# Mutating an antibody Fv against a ribbon-helix-helix protein

The starting design is an antibody Fv that sits against helices and a connecting loop of its target, a ribbon-helix-helix domain-containing protein from the Rhizobium/Agrobacterium group.

Target: MEEHFPNQRDEPLTSEDLSVCNHVLDDLCARMGITDNETVARLASIIIELYRQGVHEPEQLKLLAGATRDDPDA

Starting design: VH: QVQLVQSGAEVKKPGASVKVSCKASGYTFTDHVINWMRQAPGQGLEWMGWIFPENGGSTYADKFQGRVTFTLDTSISTAYMELSRLRSDDTAVYYCARVHDDYYGFAYWGQGTLVTVSS VL: DVVMTQSPLSLPVTLGQPASISCRSSQSLFNPLSLNRFHWYLQKPGQSPQLLIYLVSNRLSGVPDRFSGSGSGTDFTLKISRVEAEDVGVYYCMQKYGVSYTFGQGTKLEIK

This is the structural model for those sequences.
Amino acid sequence: MEEHFPNQRDEPLTSEDLSVCNHVLDDLCARMGITDNETVARLASIIIELYRQGVHEPEQLKLLAGATRDDPDA
Amino acid sequence: QVQLVQSGAEVKKPGASVKVSCKASGYTFTDHVINWMRQAPGQGLEWMGWIFPENGGSTYADKFQGRVTFTLDTSISTAYMELSRLRSDDTAVYYCARVHDDYYGFAYWGQGTLVTVSS
Amino acid sequence: DVVMTQSPLSLPVTLGQPASISCRSSQSLFNPLSLNRFHWYLQKPGQSPQLLIYLVSNRLSGVPDRFSGSGSGTDFTLKISRVEAEDVGVYYCMQKYGVSYTFGQGTKLEIK
Repeated sequence: MEEHFPNQRDEPLTSEDLSVCNHVLDDLCARMGITDNETVARLASIIIELYRQGVHEPEQLKLLAGATRDDPDA
Repeated sequence: QVQLVQSGAEVKKPGASVKVSCKASGYTFTDHVINWMRQAPGQGLEWMGWIFPENGGSTYADKFQGRVTFTLDTSISTAYMELSRLRSDDTAVYYCARVHDDYYGFAYWGQGTLVTVSS
Repeated sequence: DVVMTQSPLSLPVTLGQPASISCRSSQSLFNPLSLNRFHWYLQKPGQSPQLLIYLVSNRLSGVPDRFSGSGSGTDFTLKISRVEAEDVGVYYCMQKYGVSYTFGQGTKLEIK
């Protein structure tokens, strides 16, 4: 319970942050052939969460979000 | 400079097919999705779907599923939209478009291709 | 399917006066990225559409600062602080929902 950092997790995402996240989402959906809205929404949530945890580089976001989607219970 | 240049106007009869081309320049063709829209005379814009030149993956709007096919010739940086079993209400200007590099809506549009379907 | 509803559909305006166009989405945002995938376009007579405002409120480079966008949830607004003759045309809102895009039906802006 004790690991609350005064950090970016609590801050609103800027338009620049959202632009990076949207770029990653669009790229993954196109590459992986994802067209189902529910799956898109889950992938978007994964990307946002990774971004808030400090993963800001687009290629790392793509790699980690793709892997996390493939193993949602891990 | 990013440019999308489309093929010329077409006149078709009901039941025929039409194939519109969109030649891209000024960027790496395989890096960006190509979107297709249409606009009937005096009407609003309607999204038809997209194709990703990197892998050929496509998405079609439900209204067009089964009648529209997107294809590519990456050797000449060209995307194609083919609409089959044409009806008079398919008369429209057809556009290709690409999202801006920072993924901001459709910033780059072709000039439009008028397709007229008449008996 | 998402339906984008614009109001008004016809907007006659006196030169130099403000104008306001609203757009409402029929679908609640299922995540923040979907809400922010909202854009405004202007189609001048005889031209292809041109992007004006991206991601709700950001002006595309070269768009005059008299244009501004705002909104949240399902309600979005485009404002022109002082209408000029070059602003004539049809304005469209657009939202991406999932992998699909939906346009509003358009607002025709004319000079009285």

Numbering runs sequentially along each chain. All complexes here are computer models, so every binding outcome is a prediction rather than a measurement.

In CDR-H2, heavy F52, E54 and N55 gather around target A30 and R31. Light R37 and K96 form salt bridges with target D26, light L33 nestles between target helices, and heavy T59 and light V99 meet target T35.

## Heavy W50V

Q: Heavy W50, in CDR-H2, only grazes target A30. What happens with valine?

A: Predicted affinity falls sharply, and the design cannot be placed reliably on the target. The large indole may support the surrounding loops despite its slight contact.

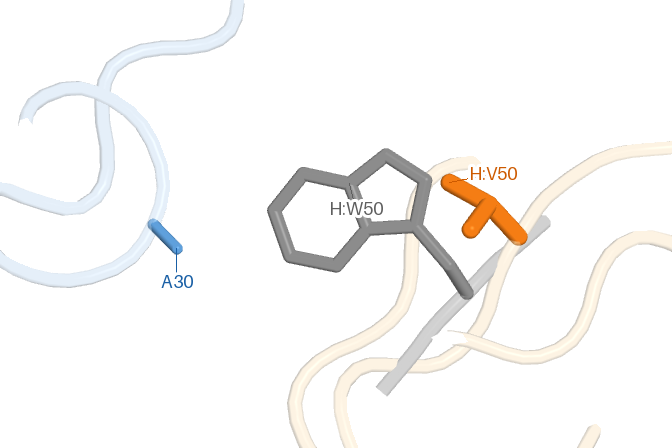
Heavy W50V near target A30, with the old side chain gray, the new one orange and the target blue. These views use one predicted model apiece and draw its polar contacts as dashes; the text goes by what most predictions agree on, which may be fewer bonds.

## Light L33I and V99L

Q: Light L33 lies against target C21, N22, L25, A44 and I48, and light V99 against T35. How do related aliphatic side chains fare?

A: The design comes out behind in the prediction, with an uncertain pose. Both sites remain hydrophobic, so shape probably matters at one or both.

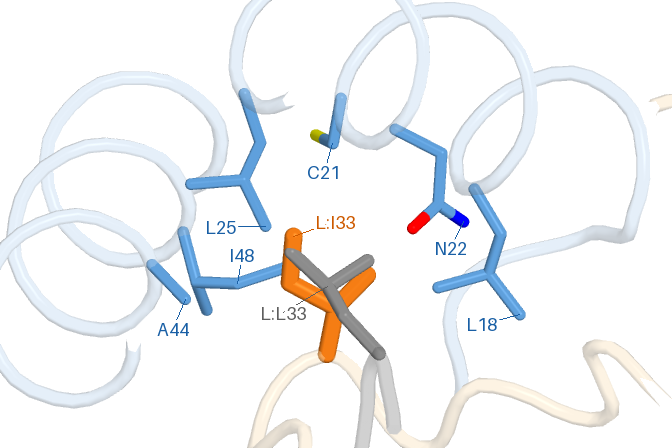
Light L33I among target L18, C21, N22, L25, A44 and I48.

## Light F30L and F38L

Q: In CDR-L1, light F30 rests on target A41, while light F38 has no lasting contact. What if both become leucine?

A: Predicted binding is reduced. Neither leucine holds onto the target; lost packing or weaker loop support could be responsible.

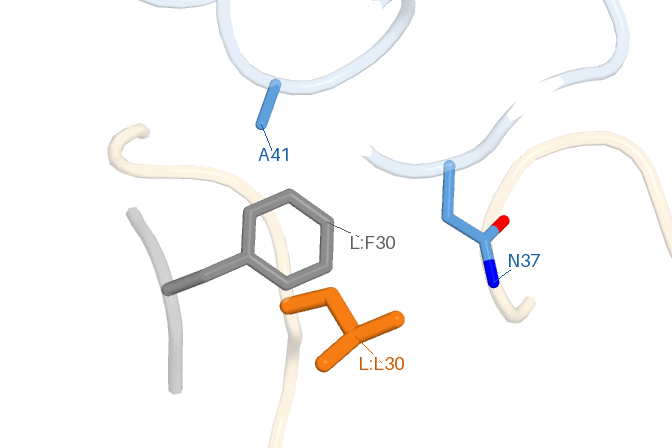
Light F30L near target N37 and A41.

## Light R37K

Q: Light R37 hydrogen-bonds to target N22 and pairs with D26. How does lysine compare?

A: This design is predicted to bind more weakly. Lysine keeps both interactions and also lies against target N22, so the contacts do not explain the loss.

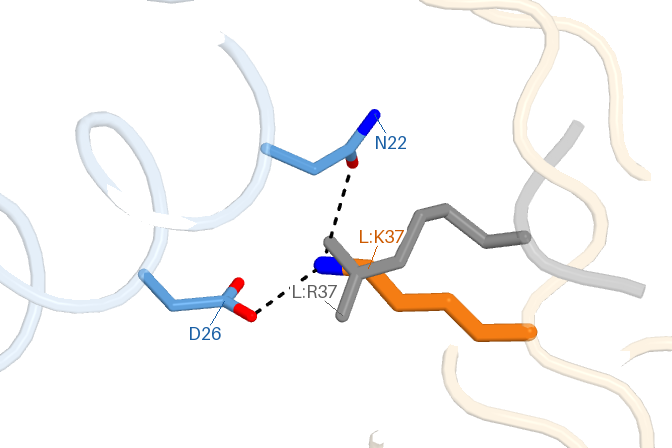
Light R37K beside target N22 and D26.

## Heavy W50I

Q: What does isoleucine do in place of heavy W50, at the edge of target A30?

A: Predicted affinity falls. Isoleucine makes no persistent contact and the binder shifts: heavy F52 and N55 lose target R31, while heavy E54 approaches the like-charged target D27. Tryptophan's bulk may keep CDR-H2 aligned.

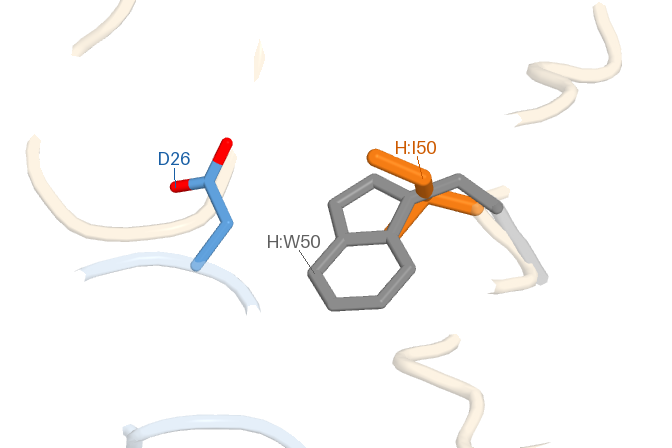
Heavy W50I near target D26, with the parent laid onto the new pose.

## Heavy E54Y

Q: Heavy E54 forms a salt bridge with target R31. What follows from an uncharged tyrosine?

A: Predicted binding is essentially unchanged, and the parent stays. The ring leans on target R31, and heavy Y104 gains contact with target N22, perhaps offsetting the lost charge pair.

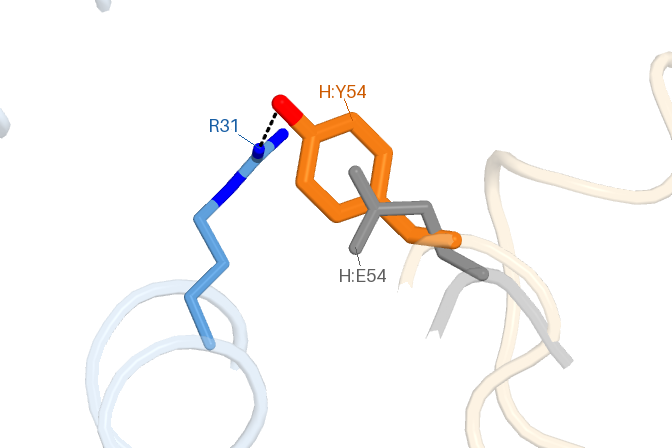
Heavy E54Y beside target R31.

## Light N31Y and R37Y

Q: Light N31 brushes target A41 and A44, while light R37 engages N22 and D26. What if both become tyrosine?

A: The pair is predicted to destabilize the complex, and no dependable pose emerges. Tyrosine cannot replace the salt bridge, a plausible cost, though either mutation could contribute.

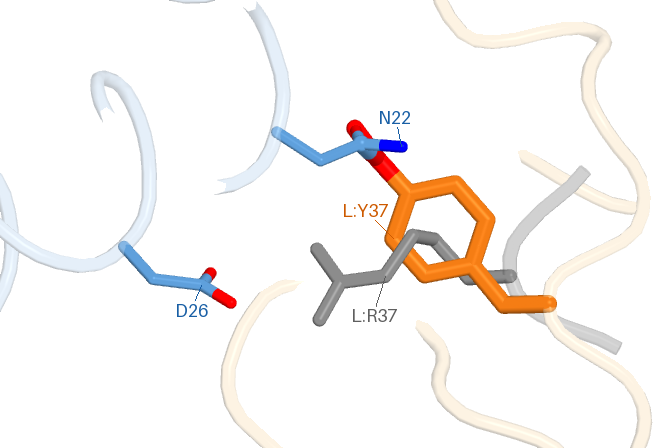
Light R37Y near target N22 and D26.

## Heavy F52W and light Y97Q

Q: Heavy F52 covers target A30 and R31, and light Y97 skims target N37. How do tryptophan and glutamine fare?

A: The design comes out far behind in the prediction, its placement unresolved. The larger ring may crowd the helix, or CDR-L3 may miss its tyrosine.

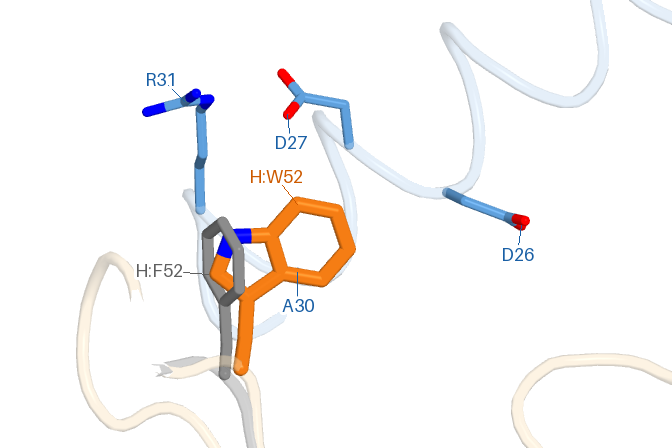
Heavy F52W laid onto the parent's pose, near target D26, D27, A30 and R31.

## Heavy W50I and Y103L

Q: Heavy W50 just reaches target A30, and heavy Y103, in CDR-H3, has no regular contact. What happens when both lose their rings?

A: Weaker binding is predicted. Neither replacement engages the target, and heavy F52, E54 and N55 all let go of target R31. This resembles W50I alone, leaving the effect of Y103L unclear.

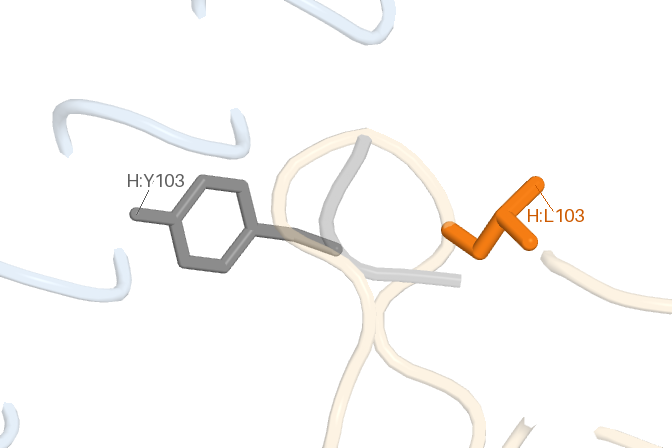
Heavy Y103L, with the parent laid onto the new pose and no target residue close enough to draw.

## Heavy G57F

Q: Heavy G57, in CDR-H2, makes no sustained target contact. What does adding a phenyl ring do?

A: Predicted affinity rises greatly, and this design becomes the parent. The ring settles against target loop residues G33 and T35, probably covering surface that glycine leaves open. Elsewhere, heavy Y104 gains packing against target N22 and H23 and a hydrogen bond to H23.

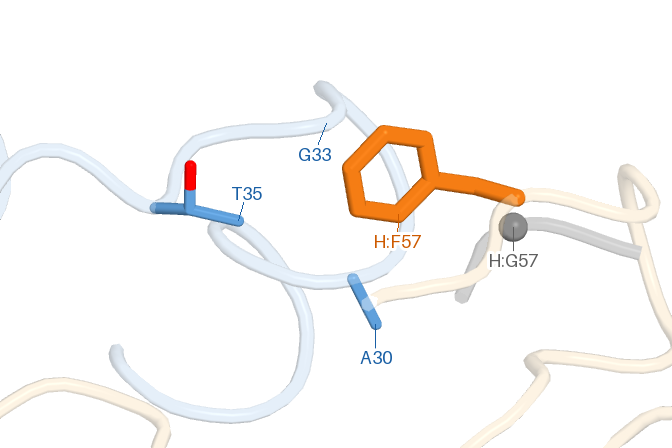
Heavy G57F beside target A30, G33 and T35.

## Heavy V99P and light S34G

Q: Heavy V99, in CDR-H3, has no stable contact, and light S34 grazes target L18. What do proline and glycine bring?

A: Predicted binding is much reduced. Neither new residue holds the target. Light L55 picks up target S19, but heavy Y104 loses it, and light L33 loses target L25. Altered backbone flexibility may reshape either loop.

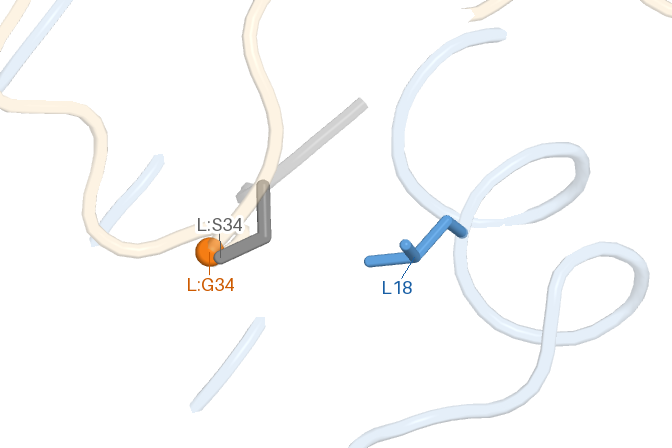
Light S34G near target L18.

## Heavy W50V alongside F57

Q: In this parent, heavy W50 rests against target A30. How does valine fare with heavy F57 present?

A: The design is predicted to bind far more weakly, again without a reliable pose. The added phenylalanine apparently cannot make up for the missing tryptophan.

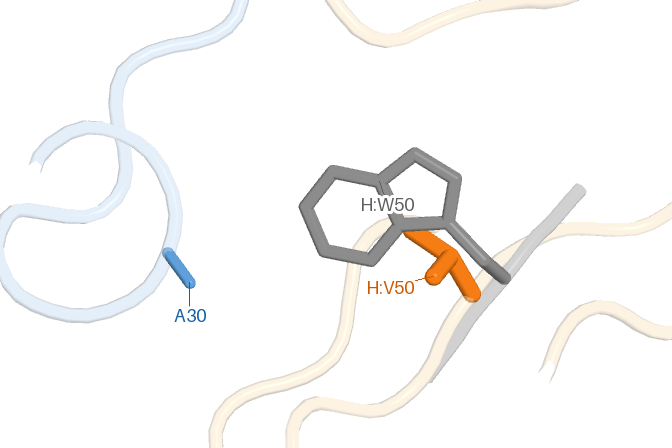
Heavy W50V near target A30.

## Heavy F57Y and light G98R

Q: Heavy F57 lies over target G33 and T35, while light G98 brushes target N37 and V40. What if they become tyrosine and arginine?

A: Predicted affinity drops steeply, and the binding geometry is uncertain. Arginine may not fit where glycine sits, or the new hydroxyl may be costly to bury; this design cannot separate the two.

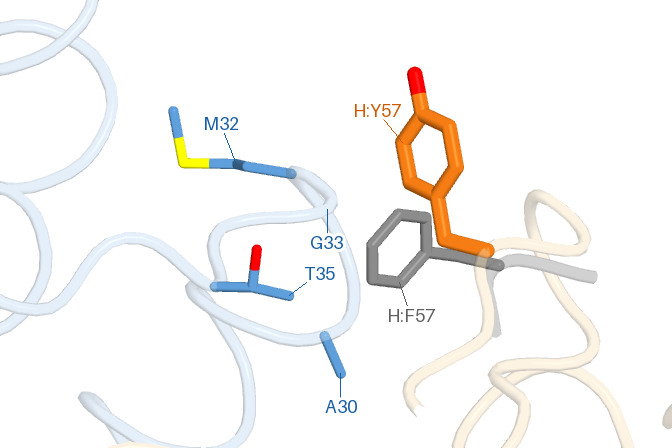
Heavy F57Y near target A30, M32, G33 and T35.

## Heavy N55D

Q: Heavy N55 hydrogen-bonds to the backbone of target A30 and R31. How does the similarly shaped aspartate compare?

A: It is predicted to destabilize the complex severely, leaving no trustworthy pose. Asparagine probably donates hydrogen bonds to carbonyls at the helix end, which a negatively charged aspartate would repel.

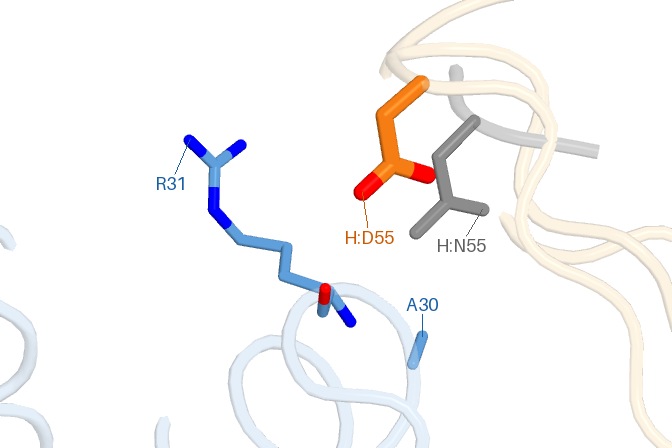
Heavy N55D beside target A30 and R31.

## Heavy Y104F and light N31F

Q: Heavy Y104 lies along target S19, N22 and H23, hydrogen-bonding to S19 and H23. Light N31 has no consistent contact in this parent. What if both become phenylalanine?

A: The design is predicted to bind more tightly and becomes the parent. Heavy F104 keeps the packing without the hydrogen bonds, and light F31 meets target V40. Extra hydrophobic burial may help, but neither mutation can be credited alone.

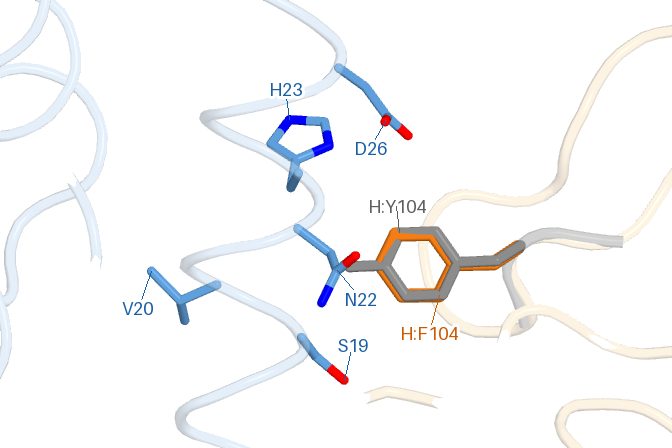
Heavy Y104F near target S19, V20, N22, H23 and D26.

## Heavy D101Y

Q: Heavy D101, in CDR-H3, sits against target H23. What does tyrosine do here?

A: The design draws about level in the prediction and is not carried forward. It keeps the contact and adds a hydrogen bond from its backbone to target H23; the contacts do not show why no gain follows.

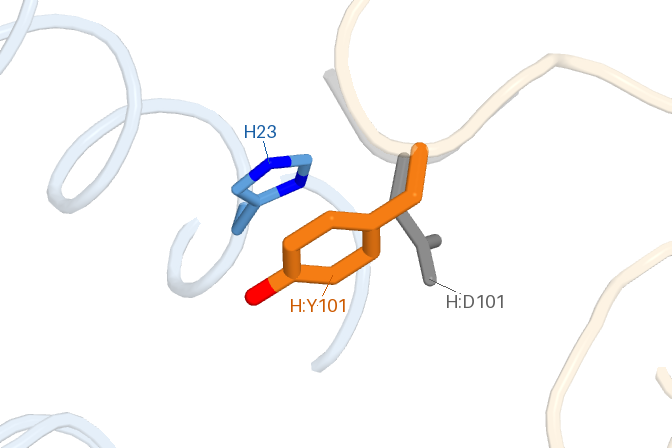
Heavy D101Y beside target H23.

## Heavy F52S and light L33Y

Q: Heavy F52 covers target A30 and R31, and light L33 sits among target C21, N22, L25, A44 and I48. What if the first shrinks and the second grows?

A: Predicted affinity falls a long way. Serine scarcely reaches target A30, and tyrosine finds no lasting contact. The binder shifts, separating light F31 from target V40 and bringing heavy E54 near target D27. Lost packing, crowding and charge repulsion may all contribute.

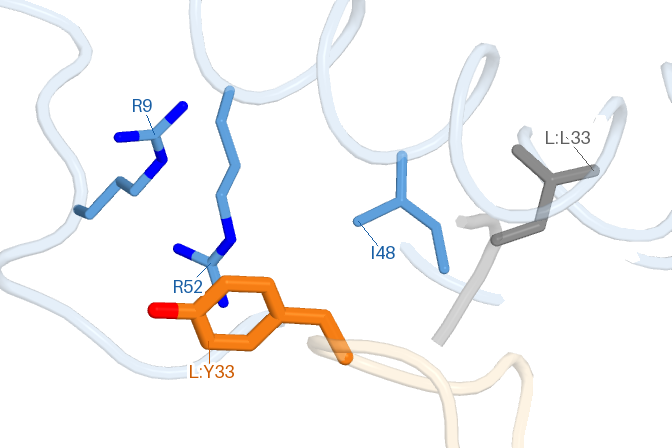
Light L33Y near target R9, I48 and R52, with the parent laid onto the new pose.

## The final design

The best design carries heavy G57F, heavy Y104F and light N31F. It is predicted to bind far more tightly than the starting design, with a confidently modelled interface.

Final design: VH: QVQLVQSGAEVKKPGASVKVSCKASGYTFTDHVINWMRQAPGQGLEWMGWIFPENGFSTYADKFQGRVTFTLDTSISTAYMELSRLRSDDTAVYYCARVHDDYFGFAYWGQGTLVTVSS VL: DVVMTQSPLSLPVTLGQPASISCRSSQSLFFPLSLNRFHWYLQKPGQSPQLLIYLVSNRLSGVPDRFSGSGSGTDFTLKISRVEAEDVGVYYCMQKYGVSYTFGQGTKLEIK

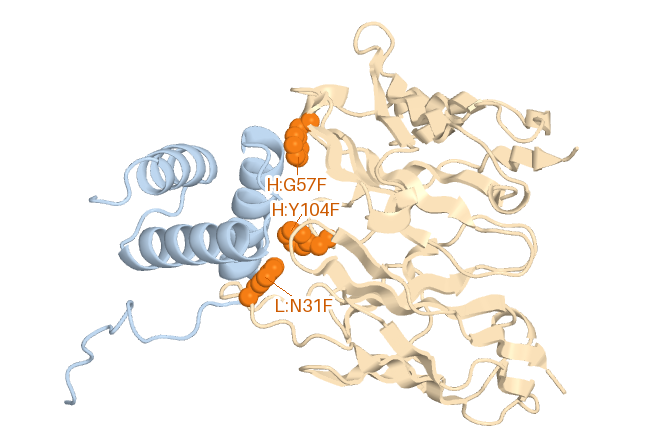
The final complex, with the target pale blue, the binder pale orange and the mutated side chains as orange spheres.

## What this target wants from a binder

The predictions favor added nonpolar packing around preserved polar anchors. The clearest gain is phenylalanine at heavy 57, over target G33 and T35. Phenylalanines at heavy 104 and light 31 are favored as a pair.

Around target A30 and R31, the models prefer bulky heavy W50 and the neutral amide of heavy N55. The best design also keeps aromatic heavy F52 there and leucine at light 33 between the helices, though both were changed only alongside other mutations. Target D26 is met by positive light R37 and K96, with arginine preferred over lysine at 37. Heavy 54 and 101 tolerate tyrosine without predicted benefit.

The predictions argue against shrinking heavy 50 or placing an acid at heavy 55. They also suggest caution with seemingly conservative swaps, and with residues that hardly touch the target but may shape the binding loops.